Swapping side chains in a minibinder against a bacterial DUF523 domain-containing protein

The starting design was a 67-residue minibinder with an N-terminal loop and three helices, modelled against a bacterial DUF523 domain-containing protein.

Target sequence: MAGVAFVAHCLLNQNAKVYGGARCPGIYSPLVDVLRADGWRIEQMPCPELAFGGLNRFWAVREQYDTAAYRRHCQRLVAAVAGAIELHHKAGQEVVLVGLEGSPSMGVCITSSDPQRGGRPQWPDGTDELTLGQGIFMEELLAALAARGIPQPRVTGITHQLPGHDEASERTRLQAFLKH

Starting binder: QRRRRLRLTKKEVKMAVAVLQSPNPEAKAAFAAFVKEFEEALRAEDRDALRSLRRSLSDFLDEAQSQ

Predicted complex (target, then binder):
């Protein structure tokens, strides 16, 4: 039975990240290589931050996005994604979600949060706003699936932006995740 | 000054990444549950729970890695 992976936009288009945030040109191939090797279909989710703030937006954290306006924006984008997931689920296809750890929108276990933040980050090692938590788009997506009565898909997050990330370990973990 | 969320230290981030990169589904599930408890404490503005979870974070991450 073929599975479908719904993947955070920036993992398949690094140019959609905030200015200076890309880690590789274009596609994060370690993820795509594992997905394709195991026969998973890939669906790219929309980028809520790009659609809301544009390409030249400043780096922002969860507190700046946790607003009624941004949540309504996410709910509109999420409606199409949730509908596609529902169709795959009803067709008997497994769905997984792939988020981006550290993202204020797409984080799974780690997100960005700093109530004192007022501008471009001063900490180039990528740790200055990180906290435990889920991103806002991910929250809205999982809520929309629950409202539709769809069992929560299995969810994983890519850590390539975070200190301690090891590509070989991530590959092994992703291979194990996708077989279950 | 708002103290709803505290920054993870660089060491804590590396430990969390190691747990997230583990192929052990039980370690990852335990971490996800810890994160959910943290989020629930934030929503409830439960300062005592947040303080307790913050104190236990390093020990929790060490324990989760050993599985």
């Amino acid at each position: 039975m073929a599975g479908v992976a719904f993947v955070a936009h920036c993992l398949l288009n690094q140019n959609a990240k905030v200015y200076g945030g890309a880690r590789c040109p274009g596609i994060y191939s370690p993820l795509v290589d594992v997905l394709r090797a195991d026969g998973w279909r890939i669906e790219q989710m929309p980028c809520p931050e790009l659609a809301f703030g544009g390409l030249n937006r400043f780096w922002a954290v969860r507190e700046q996005y946790d607003t009624a306006a941004y949540r309504r924006h996410c709910q509109r984008l999420v409606a199409a994604v949730a509908g596609a997931i529902e169709l795959h689920h009803k067709a008997g296809q497994e769905v997984v979600l792939v988020g981006l750890e550290g993202s204020p929108s797409m984080g799974v276990c780690i997100t960005s949060s700093d109530p004192q933040r007022g501008g471009r980050p001063q900490w180039p090692d990528g740790t200055d706003e990180l906290t435990l938590g889920q991103g806002i788009f991910m929250e809205e997506l999982l809520a929309a699936l629950a409202a539709r009565g769809i069992p929560q898909p299995r969810v994983t997050g890519i850590t390539h932006q975070l200190p301690g990330h090891d590509e070989a370990s991530e590959r092994t973990r992703l291979q194990a995740f996708l077989k279950h | 000054q708002r103290r709803r969320r505290l920054r993870l230290t660089k060491k804590e981030v590396k430990m969390a990444v190691a747990v997230l990169q583990s192929p052990n589904p039980e370690a990852k599930a335990a971490f996800a549950a810890f994160v959910k408890e943290f989020e629930e404490a934030l929503r409830a503005e439960d300062r005592d729970a947040l303080r307790s979870l913050r104190r236990s974070l390093s020990d929790f991450l060490d324990e989760a890695q050993s599985q």

The binder's loop ran along a target strand, making backbone hydrogen bonds to Leu130 and Thr131. Its first helix lay against the target's Thr159 and the loop from Leu162 to Asp166, while its second helix gathered hydrophobic side chains around target Cys109 and Leu132. Every structure and outcome here was computed, and none was tested experimentally. Swaps are always in the binder, and residues numbered above 100 always belong to the target.

The first step combined Gln1→Ser with Lys28→Arg. Gln1 had only brushed target Gln116, and Lys28, in the second helix, had grazed Arg173. Introducing the pair raised the predicted affinity, and both swaps were carried forward. Ser1 made no lasting contact, while Arg28 settled against Arg173. Flat guanidinium groups can stack despite their like charges, which might explain the gain, though neither swap was tried alone.

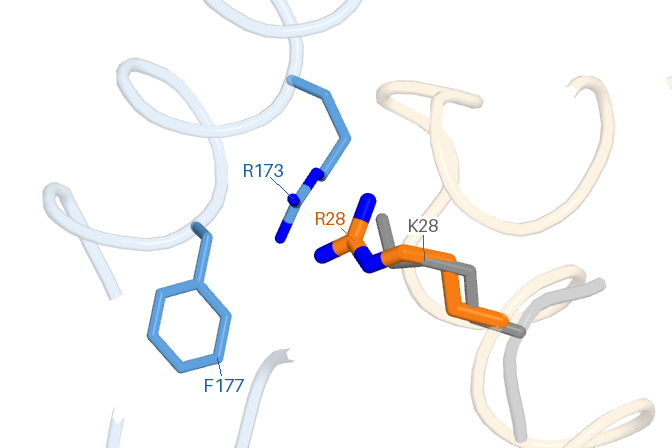
Lys28→Arg near target Arg173 and Phe177, with the old side chain gray, the new one orange and target residues blue. Throughout, dashed lines are the polar contacts of just the one model drawn; some don't hold up in repeat predictions, and the text doesn't count them.

Next came Leu8→Trp. This loop leucine lay against target Leu130, Thr131 and Leu132, its backbone hydrogen-bonded to Leu130. With tryptophan there, predicted binding declined sharply. The backbone bond survived, but the side chain traded Leu130 for Ile110, and binder Phe34 lost Leu132 as binder Leu57 gained it. The indole was probably too bulky to fit without disturbing its neighbours.

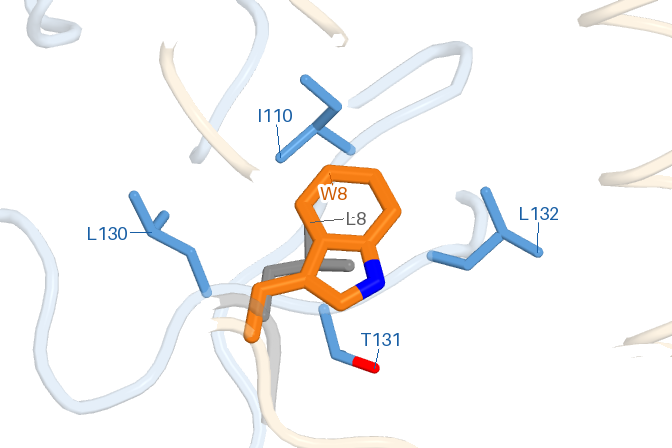
Leu8→Trp with target Ile110, Leu130, Thr131 and Leu132.

Lys36→Arg and Arg43→Asp changed second-helix residues that had no regular contact with the target. The modelled complex suggested essentially unchanged binding, and neither was kept. The new side chains also stayed clear of the target, which is presumably why even a charge reversal mattered little.

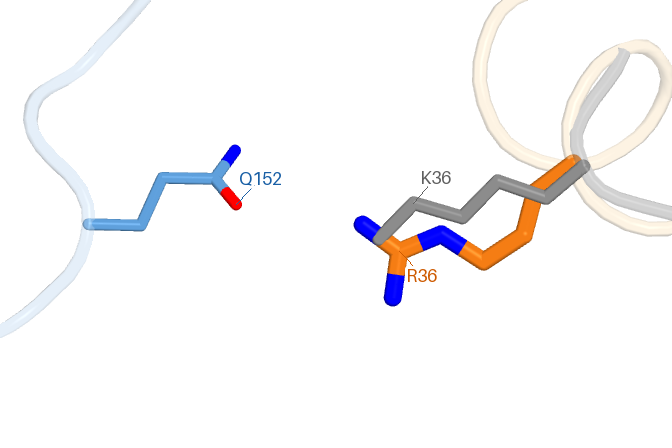
Lys36→Arg, shown with target Gln152.

Arg4→Lys was paired with Lys10→Met. Arg4 had no settled partner, and Lys10, in the first helix, rested on target Pro163. These swaps left the predicted affinity about where it was and were dropped. Lys4 grazed Pro115, and Met10 kept the Pro163 contact, which a hydrocarbon stretch can apparently supply with or without a charged tip.

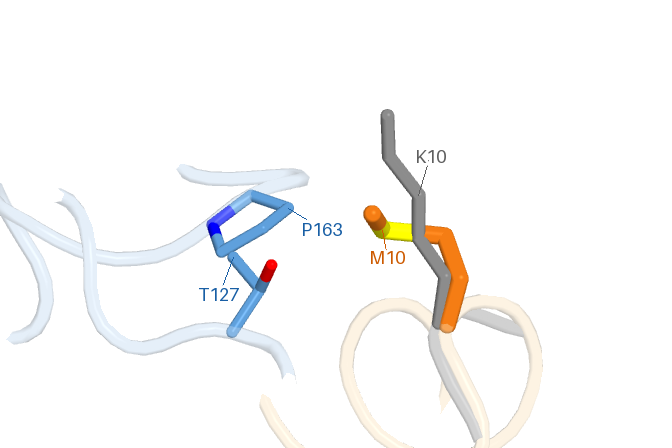
Lys10→Met with target Thr127 and Pro163.

The following step made Arg7→His and Gln21→Tyr. Arg7 had hydrogen-bonded to the backbone of target Asp128. Gln21, in the first helix, had bonded to the backbone of Gly164 and Asp166 and touched His165 and Ser169. Predicted binding fell steeply. His7 turned to the Ser113 backbone and Glu129, while Tyr21 bonded to Thr159 and His165 and pressed against Ser169, Glu170 and Arg173. Binder Leu20 lost both its Thr159 contact and its backbone bond to Arg173, so the ring may have crowded this patch, although His7 could share the blame.

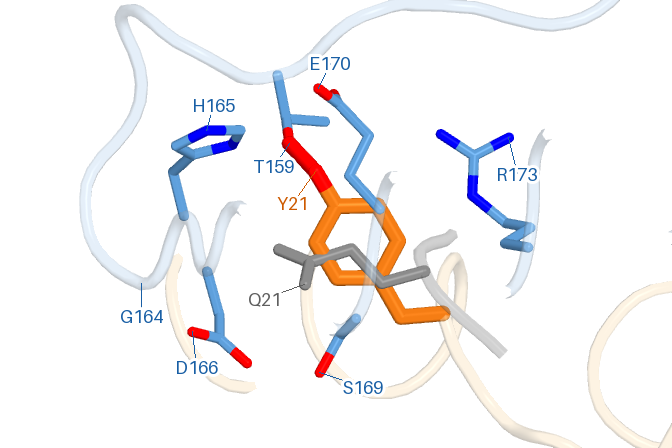
Gln21→Tyr among target Thr159, Gly164, His165, Asp166, Ser169, Glu170 and Arg173.

Gln21→Val then replaced the same hydrogen-bonding glutamine, while Arg28→Lys restored the original residue beside target Arg173. The model pointed to much looser binding than in the best design so far. Val21 touched Ser169 and Glu170 but made no hydrogen bonds, and Lys28 still lay against Arg173. A nonpolar side chain seems a poor match for this polar patch, but losing Arg28 may also have contributed.

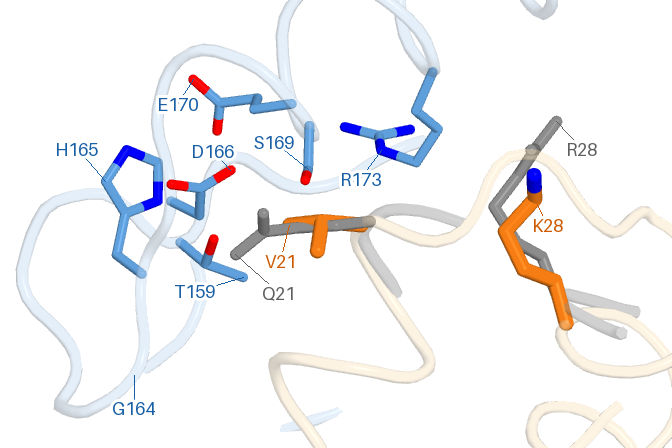
Gln21→Val and Arg28→Lys, with target residues including His165, Ser169, Glu170 and Arg173.

Leu6→Ile came with Phe34→Tyr. Leu6 bonded to target Thr131 through its backbone, and Phe34, in the second helix, leaned on Leu132. The pair made little difference to predicted affinity and was set aside. Both contacts persisted, as one would expect of a main-chain bond and a retained aromatic ring.

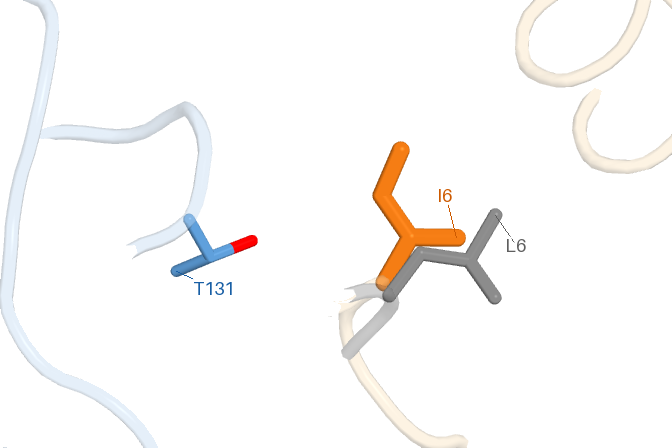
Leu6→Ile beside target Thr131.

Leu6→Ala cut that same loop residue, with its backbone bond to Thr131, down to a methyl group. Predicted binding held steady, and the leucine stayed. Ala6 made the same bond, suggesting that this position contributed mainly through its backbone.

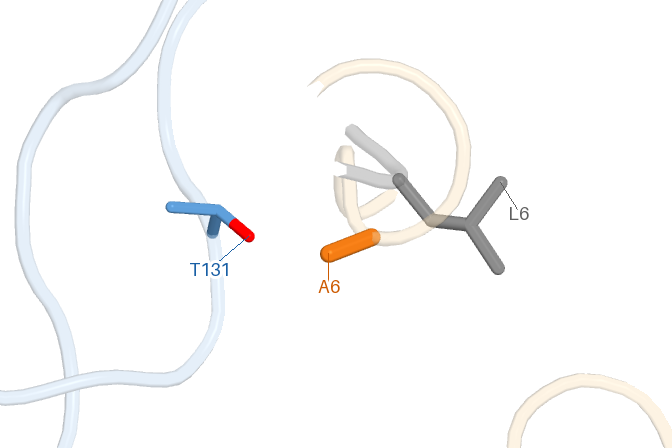
Leu6→Ala beside target Thr131.

Gln21→Asp, made alone, put a shorter, charged side chain where glutamine had bonded to the target's Gly164 and Asp166 backbone. The model indicated no real change in binding, so Gln21 remained. Asp21 gave up those bonds but formed a hydrogen bond to Thr159 and a salt bridge with Arg173, while sitting near the like-charged Glu170. The new polar partners plausibly made up for the old ones, an option valine lacked.

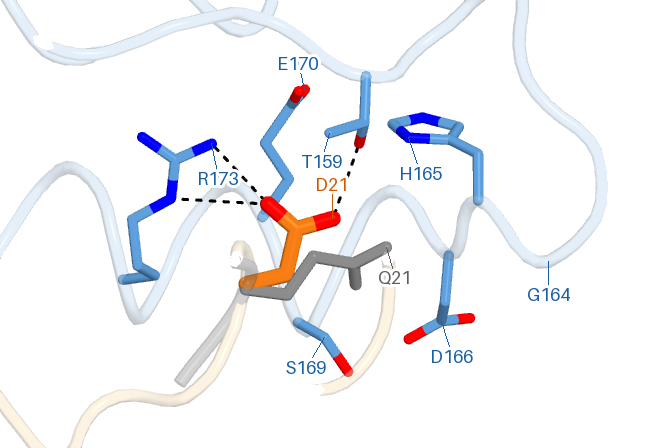
Gln21→Asp with target residues including Thr159, Ser169, Glu170 and Arg173.

Phe31→Leu removed a second-helix ring that rested on target Cys109 and Leu132. Predicted affinity was about the same, and the swap was not adopted. Leu31 only skimmed Leu132, so the ring's contacts seem to have been dispensable while the surrounding hydrophobic residues remained.

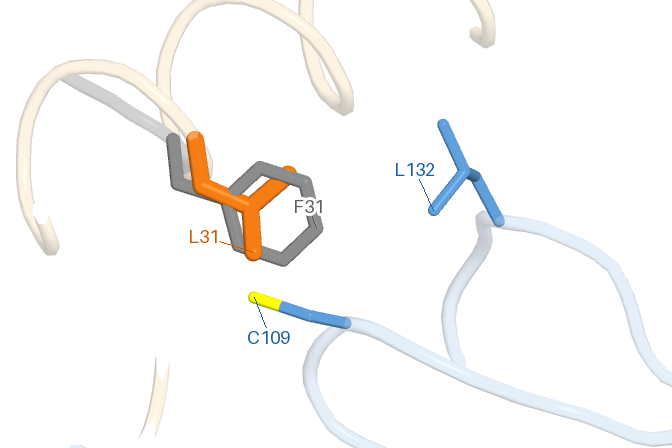
Phe31→Leu near target Cys109 and Leu132.

Leu20→Trp and Pro23→Trp were introduced together. Leu20, in the first helix, nestled among target Glu101, Cys109, Ile110 and Thr159, with a backbone bond to Arg173. Pro23, in the following loop, lightly touched Thr172, Arg173 and Ala176. Predicted binding dropped a long way. Trp20 left Ile110 and Thr159 for Val108, Thr156 and Gly157, hydrogen-bonding to Glu101 and the Gly157 backbone, while Trp23 merely brushed Thr172. The indole may have outgrown the leucine's site despite its new bonds, but losing the rigid proline could also have hurt.

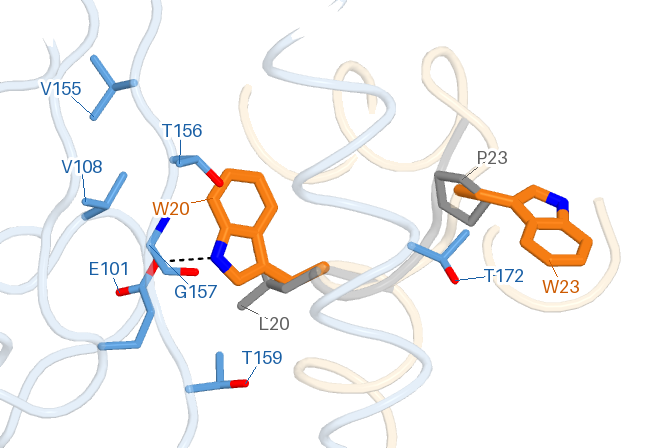
Leu20→Trp and Pro23→Trp, with target residues including Glu101, Val108, Gly157, Thr159 and Thr172.

Phe38→Tyr added a hydroxyl to a second-helix ring lying against target Leu132. The modelled complex suggested tighter binding, and Tyr38 joined Ser1 and Arg28 in the best design so far. The ring still lay against Leu132, with no new hydrogen bond to the target. The gain belongs to this swap, but the contacts do not explain it.

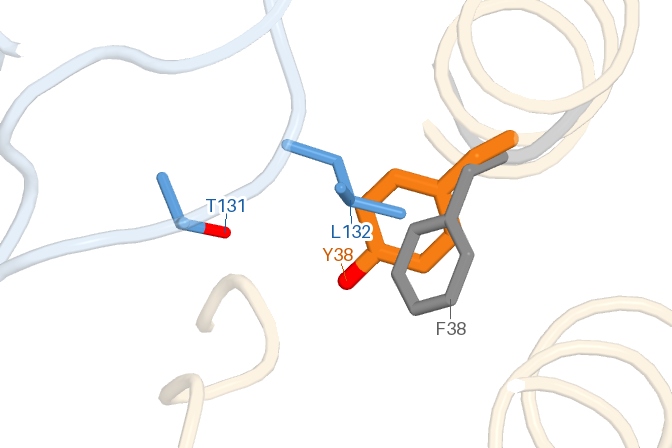
Phe38→Tyr with target Thr131 and Leu132.

The next step made Arg5→Leu and Leu20→Gly. Arg5 had touched the target's Arg62, Ser113 and Thr131 and bonded to the Leu132 backbone, while Leu20 occupied its site by Cys109 and Ile110. Together the swaps greatly lowered predicted affinity. Leu5 found no stable partner, Gly20 kept only the backbone bond to Arg173, and binder Arg7 lost a salt bridge with Asp114. Either stripped site could account for the fall, and glycine may also have weakened the helix.

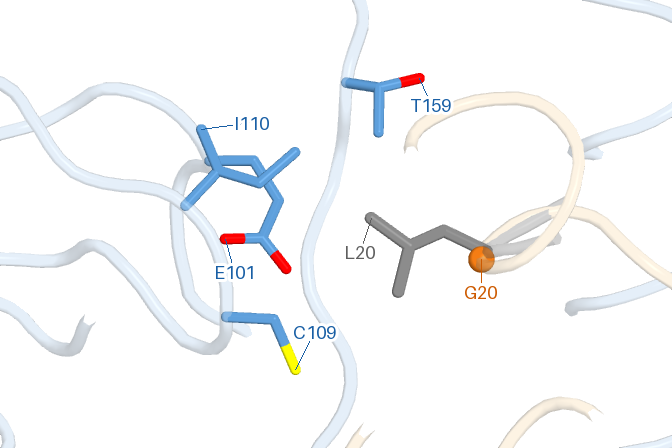
Leu20→Gly with target Glu101, Cys109, Ile110 and Thr159.

Lys10→Ser and Val17→Thr both altered the first helix, where Lys10 met target Pro163 and Val17 met Thr159, Leu162, Gly164 and His165. Predicted binding hardly moved, and neither was retained. Ser10 no longer reached the target. Thr17 lost Leu162 but hydrogen-bonded to the Pro163 backbone, and its valine-like shape probably let it preserve most of the fit.

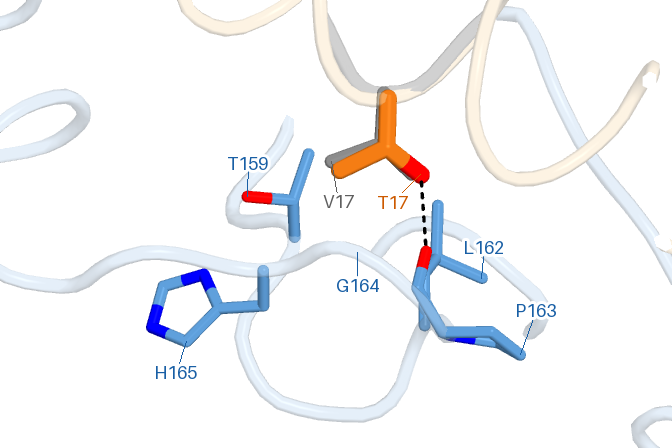
Val17→Thr with target Thr159, Leu162, Pro163, Gly164 and His165.

Pro23→Gln was combined with Arg28→Tyr. The proline had lain lightly on the target helix around Thr172, and the arginine against Arg173. The model suggested looser binding. Gln23 made firmer contact with Thr172 and Tyr28 still met Arg173, so the contacts offer no clear reason. A more flexible loop or the loss of guanidinium stacking might be responsible.

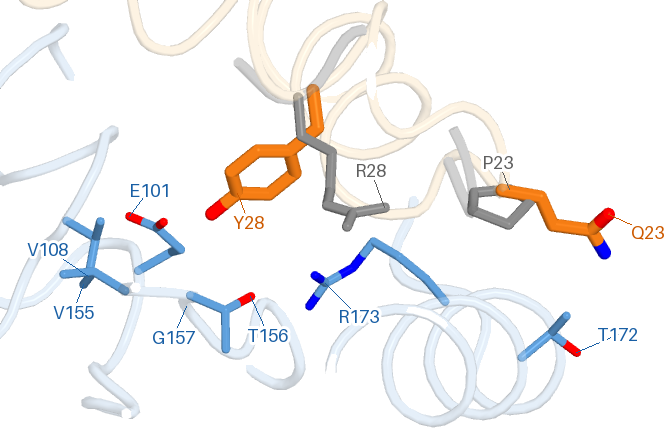
Arg28→Tyr and Pro23→Gln, with target residues including Glu101, Val108, Thr172 and Arg173.

Leu20→Ile changed only the branching of the side chain among target Glu101, Cys109, Ile110 and Thr159. It preserved the predicted affinity, and Leu20 was left in place. Ile20 lost Cys109 but kept the others and the backbone bond to Arg173. Seen beside the tryptophan and glycine variants, this suggests a site suited to a medium-sized aliphatic residue.

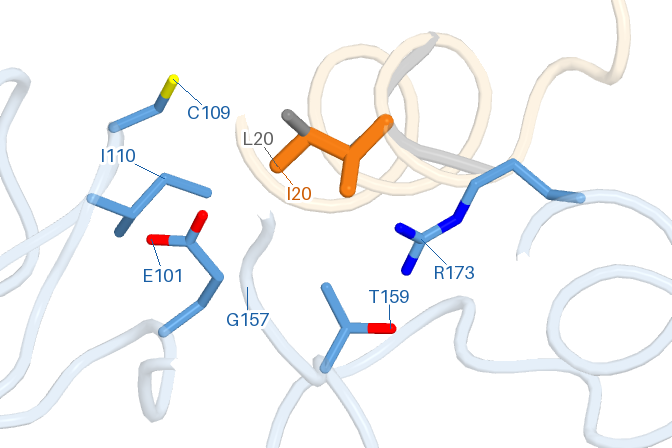
Leu20→Ile with target Glu101, Cys109, Ile110, Gly157, Thr159 and Arg173.

Phe31→Tyr and Glu39→Val followed, both in the second helix. Phe31 touched target Cys109 and Leu132, while Glu39 lay against Gly133 and bonded to the Gln134 backbone, close to the like-charged Glu139. Predicted binding declined heavily. Tyr31 kept the ring's contacts, but Val39 lost the hydrogen bond and scarcely reached Gly133. That lost bond is a plausible cause, though a hydroxyl in the hydrophobic cluster could be costly in a way that Leu31 was not.

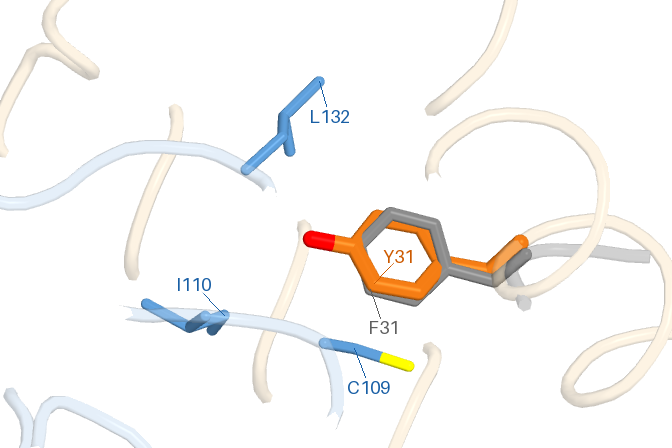
Phe31→Tyr with target Cys109, Ile110 and Leu132.

Leu6→Ile was tried again, now with Leu57→Arg. By this point Leu6 touched target Leu132 as well as bonding to Thr131, and Leu57, in the third helix, just grazed Leu132. The modelled binding was far weaker. Ile6 kept only the backbone bond, while Arg57 pressed against Leu132. Since Ile6 had been tolerated in an earlier background, the likelier cause is a charge pushed into a hydrophobic cluster, though Arg57 was never tried alone.

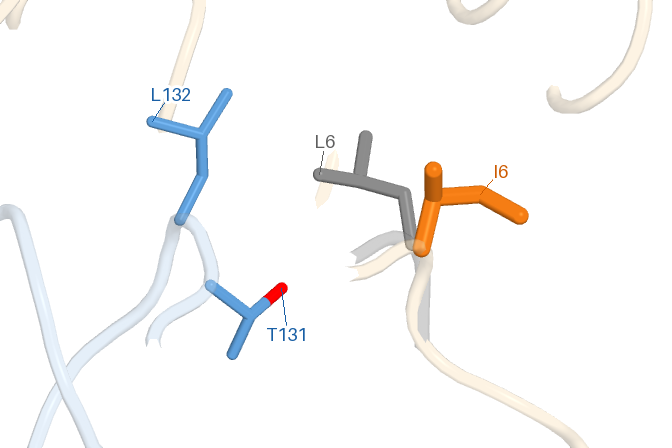
Leu6→Ile with target Thr131 and Leu132.

The best design overall carried Gln1→Ser, Lys28→Arg and Phe38→Tyr. It was predicted to bind far better than the start, with a confidently modelled interface.

Final binder: SRRRRLRLTKKEVKMAVAVLQSPNPEARAAFAAFVKEYEEALRAEDRDALRSLRRSLSDFLDEAQSQ

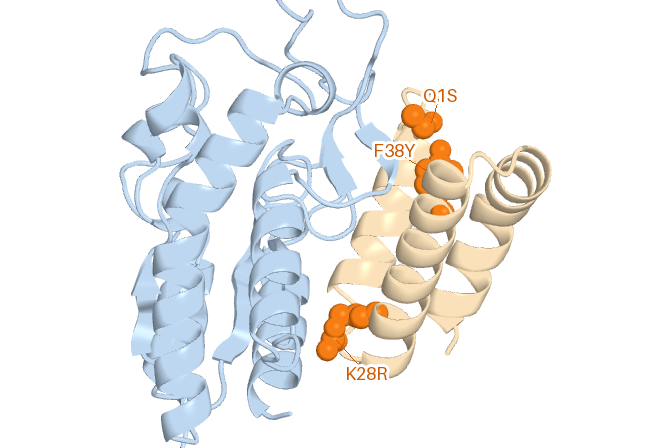
The whole final complex, with the target pale blue, the binder pale orange and the side chains that differ from the start as orange spheres.

For this target, the predictions favor a binder whose loop pairs with Leu130 and Thr131 through the backbone at positions 6 and 8. The side chain at 6 can be small, while 8 favors leucine over tryptophan. Around target Leu132 they favor a hydrophobic cluster from binder positions 31, 34, 35 and 38, with tyrosine preferred at 38 and leucine acceptable at 31. Along the first helix, they favor valine or threonine at 17, leucine or isoleucine at 20, and a modest polar residue, glutamine or aspartate, at 21. Positions 4, 10, 36 and 43 appear forgiving.

The remaining preferences are less certain because they rest on paired swaps. The predictions favor keeping Arg5, Arg7 and Glu39, which hydrogen-bond to target backbone, along with Pro23 and the Arg28 beside target Arg173. They argue against tryptophan or glycine at 20, tyrosine or valine at 21, possibly tyrosine at 31, and a charged side chain at 57 next to the target's Leu132.